Designing a small protein binder for ArfA

An exposed strand edge poses a chemical problem: its backbone groups already form hydrogen bonds with water, and a binder must replace those bonds while fitting the side chains around them. On the peptidoglycan-binding protein ArfA from the Burkholderia cepacia complex, such an edge lies beside a helix, among both nonpolar and charged residues. Every structure and binding outcome described here comes from calculation rather than measurement.

Target sequence: MLSERADHTYSQVSVTGFTDSVGSDDYNLALSKRRAESVAAYLKAHGLKTDSLTVTGRGKADPVASNATPEGRATNRRVEISLTR

Starting binder: GKPGEPDYVSIRLDYSLPNIIDQVKEMYRILLEAPSKIDIVIVVDPKEFKDNPEKIKRDLREVAEEAKEEFNIKLEVSFAGGKPIPFEEFEKL

Computed backbone of the complex, before any changes:
Amino acid sequence: MLSERADHTYSQVSVTGFTDSVGSDDYNLALSKRRAESVAAYLKAHGLKTDSLTVTGRGKADPVASNATPEGRATNRRVEISLTR
Amino acid sequence: GKPGEPDYVSIRLDYSLPNIIDQVKEMYRILLEAPSKIDIVIVVDPKEFKDNPEKIKRDLREVAEEAKEEFNIKLEVSFAGGKPIPFEEFEKL
Repeated sequence: MLSERADHTYSQVSVTGFTDSVGSDDYNLALSKRRAESVAAYLKAHGLKTDSLTVTGRGKADPVASNATPEGRATNRRVEISLTR
Repeated sequence: GKPGEPDYVSIRLDYSLPNIIDQVKEMYRILLEAPSKIDIVIVVDPKEFKDNPEKIKRDLREVAEEAKEEFNIKLEVSFAGGKPIPFEEFEKL
């Protein structure tokens, strides 16, 4: 009896972009979405296997560092990738 | 970085998913091979760390060793909502 070799572990992938606090809300929502889209496109083109891929821009939301310093703003200009089920 | 590119990318490590460390390792490698130099951070849930810190440290040590050996890059880690730190400092927690 041949055993099935596939272990179907499914991941939903969420790619979320963020900005620092500089600029308007609308500008930052669009920029964060474009950042997320760039990362997602790269991942798909280079071997990411996923059941679904969700791409979101959150603009200035959810800073992880202080927007008062250049270093903190650089840390906030990011894309977060989450694997979920 | 270029307009529209992030200064860094983070990957969330979620142990509620089976085989998560293998999938995170694959994604980390894909990003490290990119022609653009993008800084990459692995994000740890503090509740999961509290539950089993040694498992998370072992898993991430394997990633850190591969990053150093194959790419000459120091792995960075953060807790969710937190600031990235080098794995060498994370390992001491």

The starting binder pairs its first strand with the target strand at Val79 and Ile81, and lays its first helix against target Tyr42, Leu43 and Leu83. Each mutant is built from and compared with the reference, the best design so far. Changes are always in the binder, and target residues are marked as such.

Mutant 1. What do Y8F and I11S do to the binder's first strand? Tyr8 rests against target Thr75 and Arg78 and hydrogen-bonds to the Thr75 backbone, while Ile11 only grazes target Ile81. Prediction: The mutant ranks far worse. Phe8 keeps target Arg78 but loses Thr75, and Ser11 still grazes Ile81. The missing hydroxyl may matter, as may serine's weaker preference for strands.

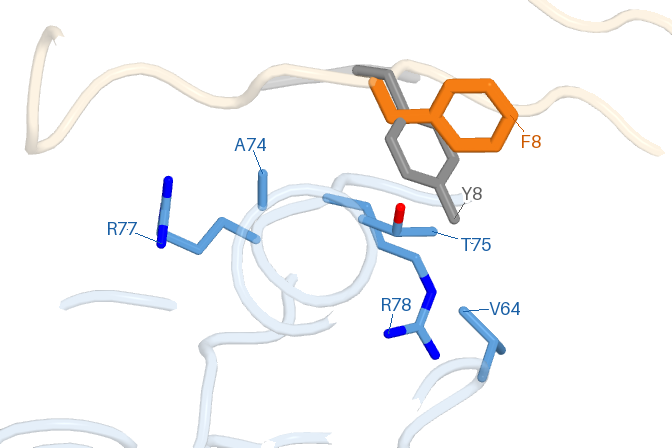
Y8F near target Thr75 and Arg78, with the old side chain gray, the new one orange and target residues blue. Dashes in these pictures mark polar contacts in a single prediction; the text goes by what most predictions agree on, which may be fewer bonds.

Mutant 2. How do M27V and E33H affect the first helix? Met27 lies against target Ile81 and Leu83, and Glu33 just brushes target Tyr42. Prediction: Binding is expected to be much weaker. Val27 reaches Leu83 but not Ile81, and His33 remains marginal. Shorter, branched valine probably fills this nonpolar space poorly, though the two changes cannot be separated.

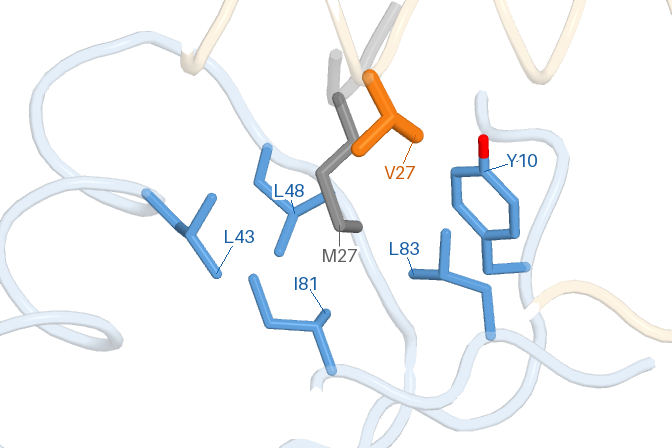
M27V with target Leu43, Ile81 and Leu83.

Mutant 3. What follows from R12K and A34Y? Arg12, in the strand, hydrogen-bonds to target Ser82 and the Ile81 backbone. Ala34, just past the helix, touches target Tyr42 and bonds to it through its backbone. Prediction: The calculation favors this mutant, which becomes the reference. Lys12 trades the Ser82 bond for backbone pairing with target Leu83. Tyr34 covers target Val39 as well as Tyr42, which binder Glu33 and Pro35 now also engage. Greater nonpolar burial is a plausible cause, but either change could contribute.

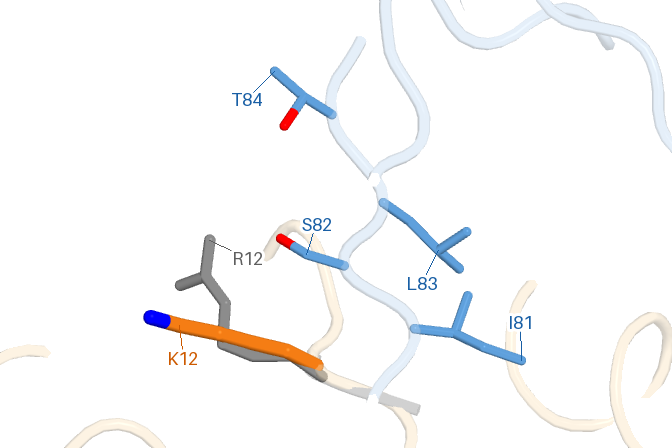
R12K beside target Ile81, Ser82 and Leu83.

Mutant 4. What does I30E do in the helix? Ile30 nestles against target Tyr42 and Leu43, with a backbone hydrogen bond to Tyr42. Prediction: It ranks worse. Glu30 keeps the bond but leaves those side chains, touching target Leu2 instead. A carboxylate is costly to strip of water and probably suits this nonpolar patch poorly.

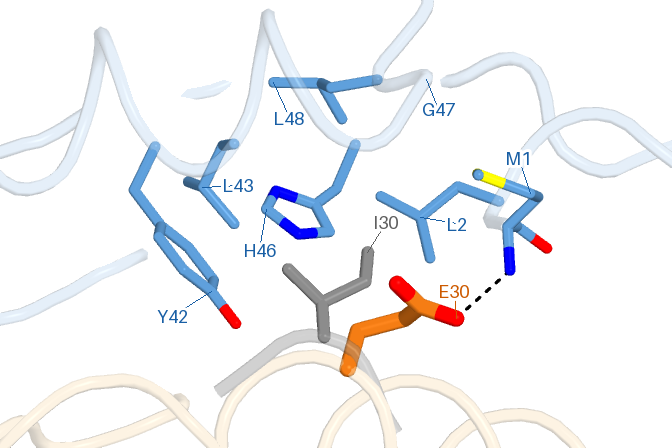
I30E among target Leu2, Tyr42 and Leu43.

Mutant 5. What if P3V accompanies I30E? Pro3, in the N-terminal loop, makes a backbone hydrogen bond to target Arg35, and Ile30 sits against target Tyr42 and Leu43. Prediction: The pair is disfavored. Val3 has no lasting contact, and Glu30 retains only its backbone bond. Since I30E alone ranks worse, valine's share is unclear.

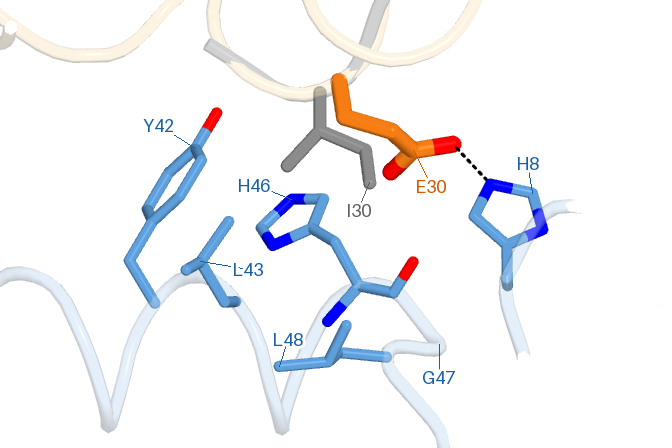
I30E near target Tyr42, Leu43 and His46.

Mutant 6. How does the binder respond to two loop changes, E5P and L17D? The Glu5 backbone hydrogen-bonds to target Arg35, and Leu17 leans on target Arg85. Prediction: The mutant is predicted to bind more weakly. Neither new residue holds a contact, and binder Tyr8 loses its backbone pairing with target Arg77. Proline restricts the backbone and may misalign the loop leading into the strand.

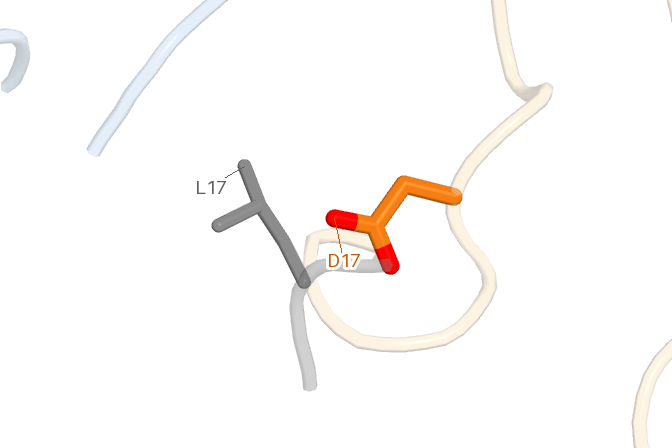
L17D, with the old binder laid onto the new pose and no target residue close enough to draw.

Mutant 7. And L17D alone? Leu17 offers only a hydrocarbon surface to the positive side chain of target Arg85. Prediction: This mutant is predicted to bind more tightly and becomes the reference. Asp17 forms a salt bridge with Arg85, the likely source of the gain, while binder Ile11 meets target Leu83 and binder Glu26 meets target Tyr10. The comparison points to E5P as the liability in mutant 6.

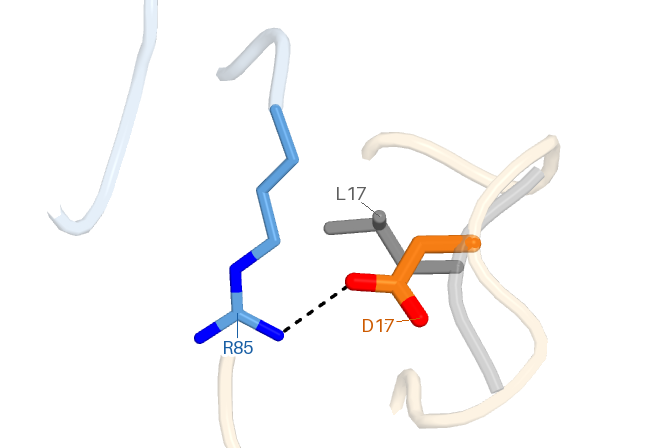
L17D beside target Arg85.

Mutant 8. What is the effect of Y34D? The Tyr34 ring spans target Val39 and Tyr42. Prediction: The calculation strongly disfavors it. No reliable binding arrangement emerges, so new contacts cannot be described. A short, charged side chain presumably cannot replace a ring on this water-repelling surface.

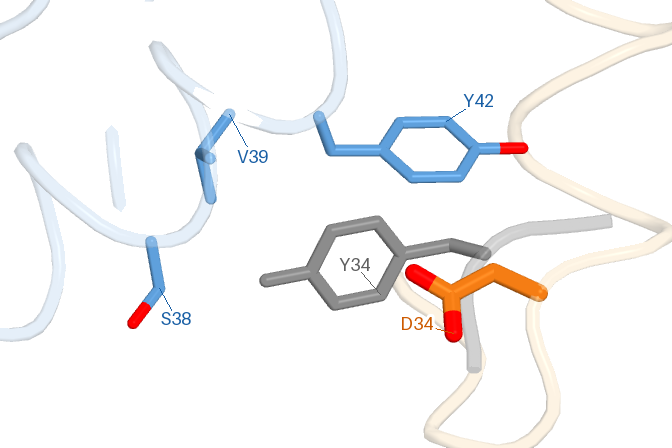
Y34D laid onto the earlier design's pose, with target Ser38, Val39 and Tyr42.

Mutant 9. How do Q23K and I30E fare together in the helix? Gln23 skims target Tyr10, Leu83 and Arg85, while Ile30 contacts target Tyr42 and Leu43. Prediction: They rank far worse. Lys23 touches Tyr10 but brings positive charge close to Arg85. Glu30 hydrogen-bonds to target His8 and again gives up the nonpolar contacts. Repulsion may add to the cost of losing isoleucine.

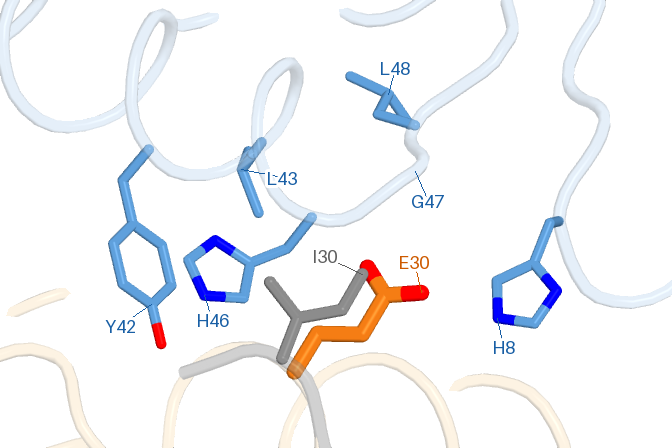
I30E with target His8, Tyr42 and Leu43.

Mutant 10. What about R58K, in the third helix? Arg58 has no regular contact with the target. Prediction: The mutant ranks worse. Lys58 makes no contact either, although binder Ile11 and Lys12 lose their hold on target Leu83. Nothing at the changed position explains this result.

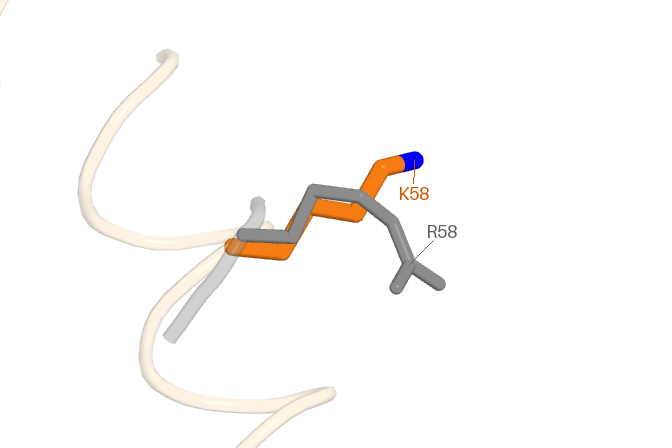
R58K, with no target residue close enough to draw.

Mutant 11. What does N19P do just before the first helix? Asn19 sits at the fringe of target Arg85. Prediction: Weaker binding is expected. Pro19 stays equally peripheral, while binder Glu5, Tyr8 and Ile11 lose contacts elsewhere. Altered loop geometry is possible, but local contacts offer no clear cause.

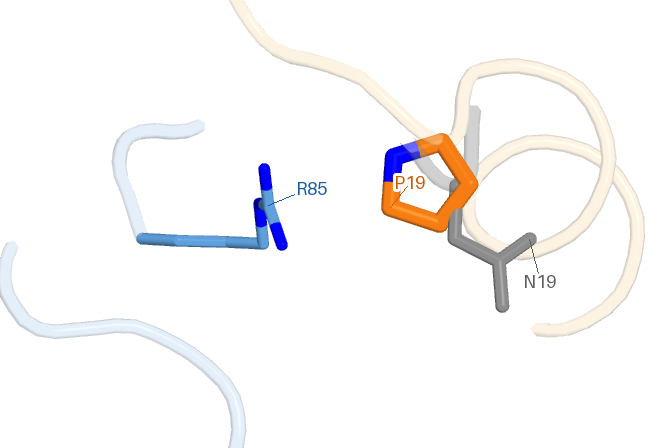
N19P near target Arg85.

Mutant 12. What happens when D14K reverses a loop charge? Asp14 touches target Thr84 and hydrogen-bonds to the Arg85 backbone. Prediction: The change is disfavored. Lys14 hardly reaches Thr84, the hydrogen bond disappears, and binder Asp17 loses its salt bridge. This loop seems to need negative charge facing target Arg85.

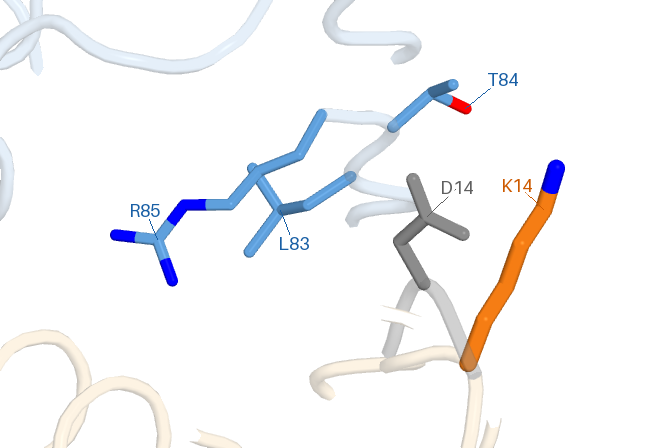
D14K alongside target Leu83, Thr84 and Arg85.

Mutant 13. How does K12F affect the strand? Lys12 pairs its backbone with target Ile81 and Leu83 and rests on Ser82. Prediction: The ranking is about the same, and the reference stays. Phe12 keeps the Ile81 pairing and touches target Glu80, giving up Ser82 and Leu83. Arginine, lysine and phenylalanine all bond to Ile81, suggesting that the backbone matters more here than the side chain.

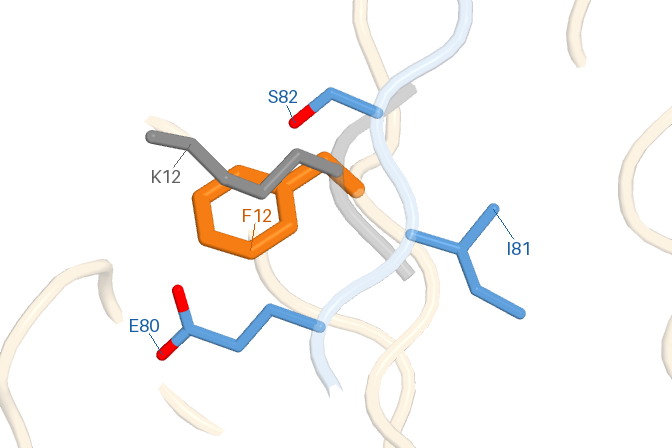
K12F with target Glu80, Ile81 and Ser82.

Mutant 14. What comes of P3I? Pro3 engages target Arg35 through its backbone. Prediction: The mutant is predicted to bind more weakly. Ile3 preserves that bond, while binder Ile11 and Lys12 lose target Leu83. Proline may help set the loop's shape, but the contacts at position 3 do not explain the decline.

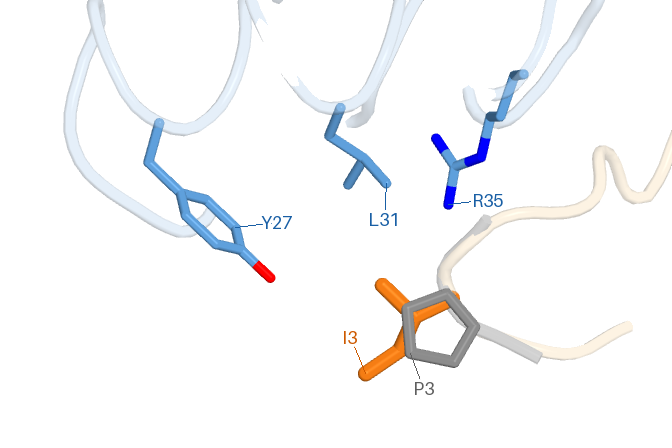
P3I near target Tyr27, Leu31 and Arg35.

Mutant 15. What do P3D and Q23K do together? The Pro3 backbone bonds to target Arg35, and Gln23 lightly contacts target Tyr10, Leu83 and Arg85. Prediction: The pair is strongly disfavored. Asp3 gains a salt bridge with target Arg34 and a hydrogen bond to target Tyr27, and Lys23 bonds to the Tyr10 backbone. Binder Lys12, however, loses target Ser82 and Leu83. The new polar contacts may come at the expense of strand pairing, and neither change can be singled out.

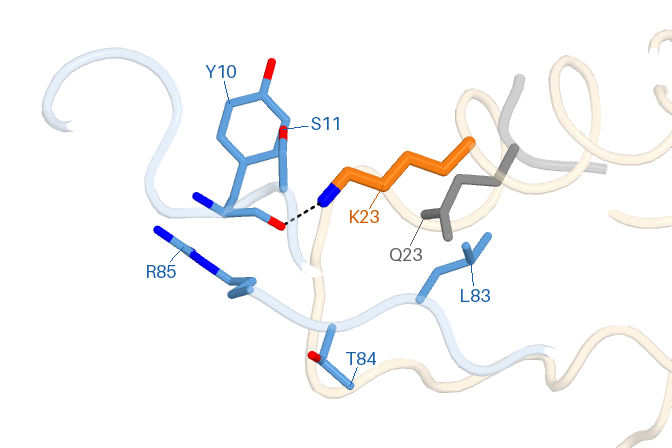
Q23K among target Tyr10, Leu83 and Arg85.

Mutant 16. What is the result of D7V with L31T? Asp7, just before the strand, forms a salt bridge and backbone pairing with target Arg77. Leu31, in the helix, contacts target Tyr42 and Leu43. Prediction: Computed binding is much weaker. The binder shifts, Val7 lands against target Arg35, Arg78 and Val79, and Thr31 scarcely reaches the target helix. Losing a charged anchor and a nonpolar one together probably unseats the design.

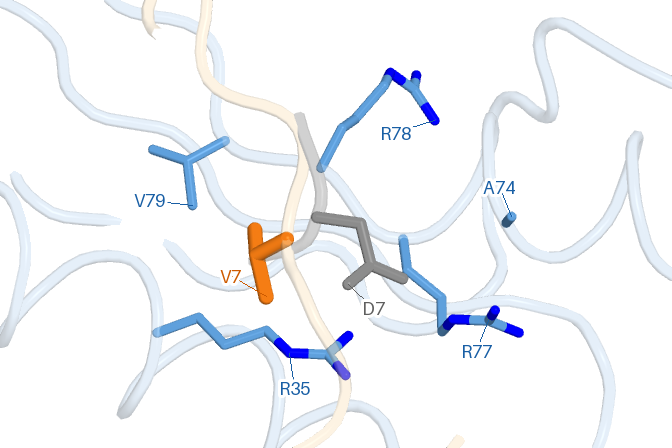
D7V with target Arg35, Arg77, Arg78 and Val79.

Mutant 17. How does Q23Y fare? Gln23 lies at the interface rim, only just meeting target Tyr10, Leu83 and Arg85. Prediction: It ranks worse. Tyr23 settles against target Arg5 and Tyr10, but binder Ile11 and Lys12 lose target Leu83, and binder Asp14 loses target Thr84. As with lysine, a longer side chain pressing on Tyr10 may disturb the nearby strand end.

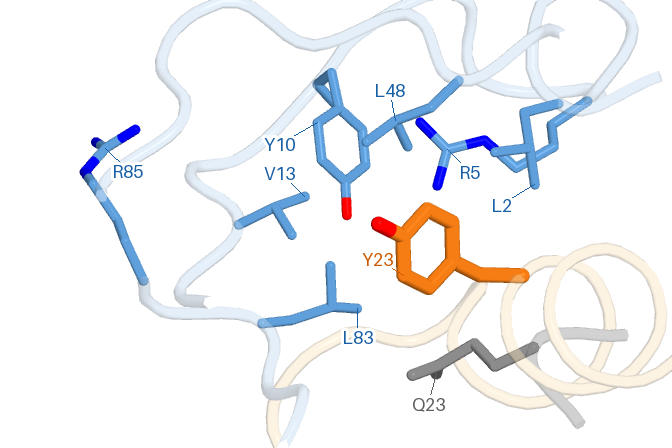
Q23Y near target Arg5, Tyr10 and Leu83.

Mutant 18. What do E33R and Y34H do at the helix end? Glu33 and Tyr34 both make backbone hydrogen bonds to target Tyr42, and the Tyr34 ring covers Val39 and Tyr42. Prediction: The mutant ranks far worse. Both bonds survive, but His34 misses Val39, and binder Pro3 and Glu5 release target Arg35. A smaller, more polar ring would fit the pattern seen with aspartate, though Arg33 may share responsibility.

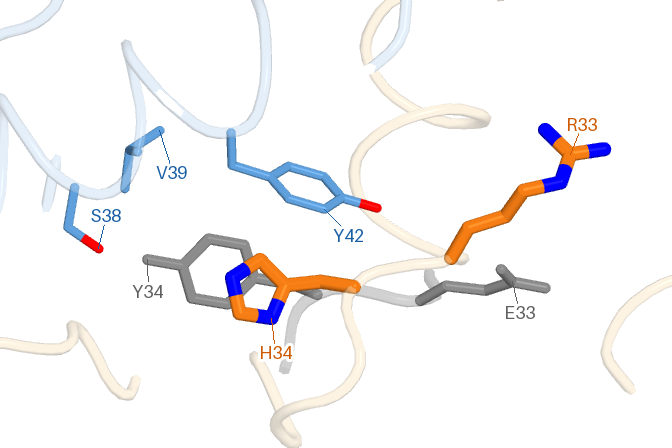
Y34H and E33R beside target Ser38, Val39 and Tyr42.

Mutant 19. What does Y8F do by itself? In this reference, Tyr8 lies against target Ala74, Thr75 and Arg78 and pairs its backbone with Arg77 and Val79. Prediction: The calculation disfavors it. Phe8 keeps all these contacts, so they do not explain the loss. The hydroxyl's bond to target Thr75 in the starting design hints at a polar role, but that bond is not evident in this reference.

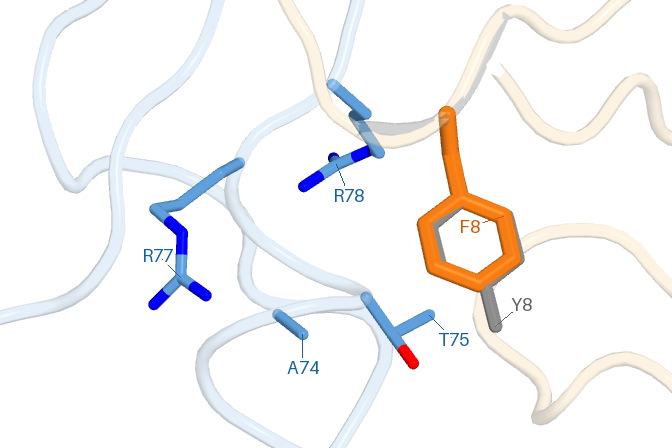
Y8F with target Ala74, Thr75, Arg77 and Arg78.

The best design overall is mutant 7, which carries R12K, A34Y and L17D. It ranks far better than the starting binder, and its interface is modelled with confidence.

Final binder: GKPGEPDYVSIKLDYSDPNIIDQVKEMYRILLEYPSKIDIVIVVDPKEFKDNPEKIKRDLREVAEEAKEEFNIKLEVSFAGGKPIPFEEFEKL

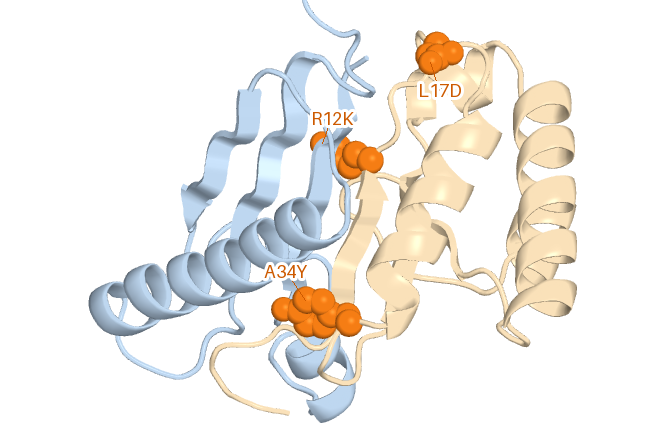
The final complex, with the target pale blue, the binder pale orange and the side chains that differ from the start as orange spheres.

What does this target want from a binder? The predictions favor a strand, running from binder Asp7 to Lys12, that pairs with the target backbone at Arg77, Val79, Ile81 and Leu83. Tyrosine is preferred to phenylalanine at position 8, while position 12 accepts either lysine or phenylalanine. Acidic side chains suit both ends, with Asp7 facing target Arg77 and Asp14 and Asp17 near target Arg85. Alongside the strand, sizeable nonpolar side chains at binder positions 27, 30 and 31 and tyrosine at 34 cover target Leu83, Leu43, Tyr42 and Val39. The evidence for positions 7, 27 and 31 comes only from paired changes.

The predictions argue against negative charge at binder positions 30 and 34, lysine at 14, lysine or tyrosine at 23, proline at 5 or 19, and replacing Pro3. They favor designs that keep the strand pairing and nonpolar cover intact over those that trade them for new contacts at the rim.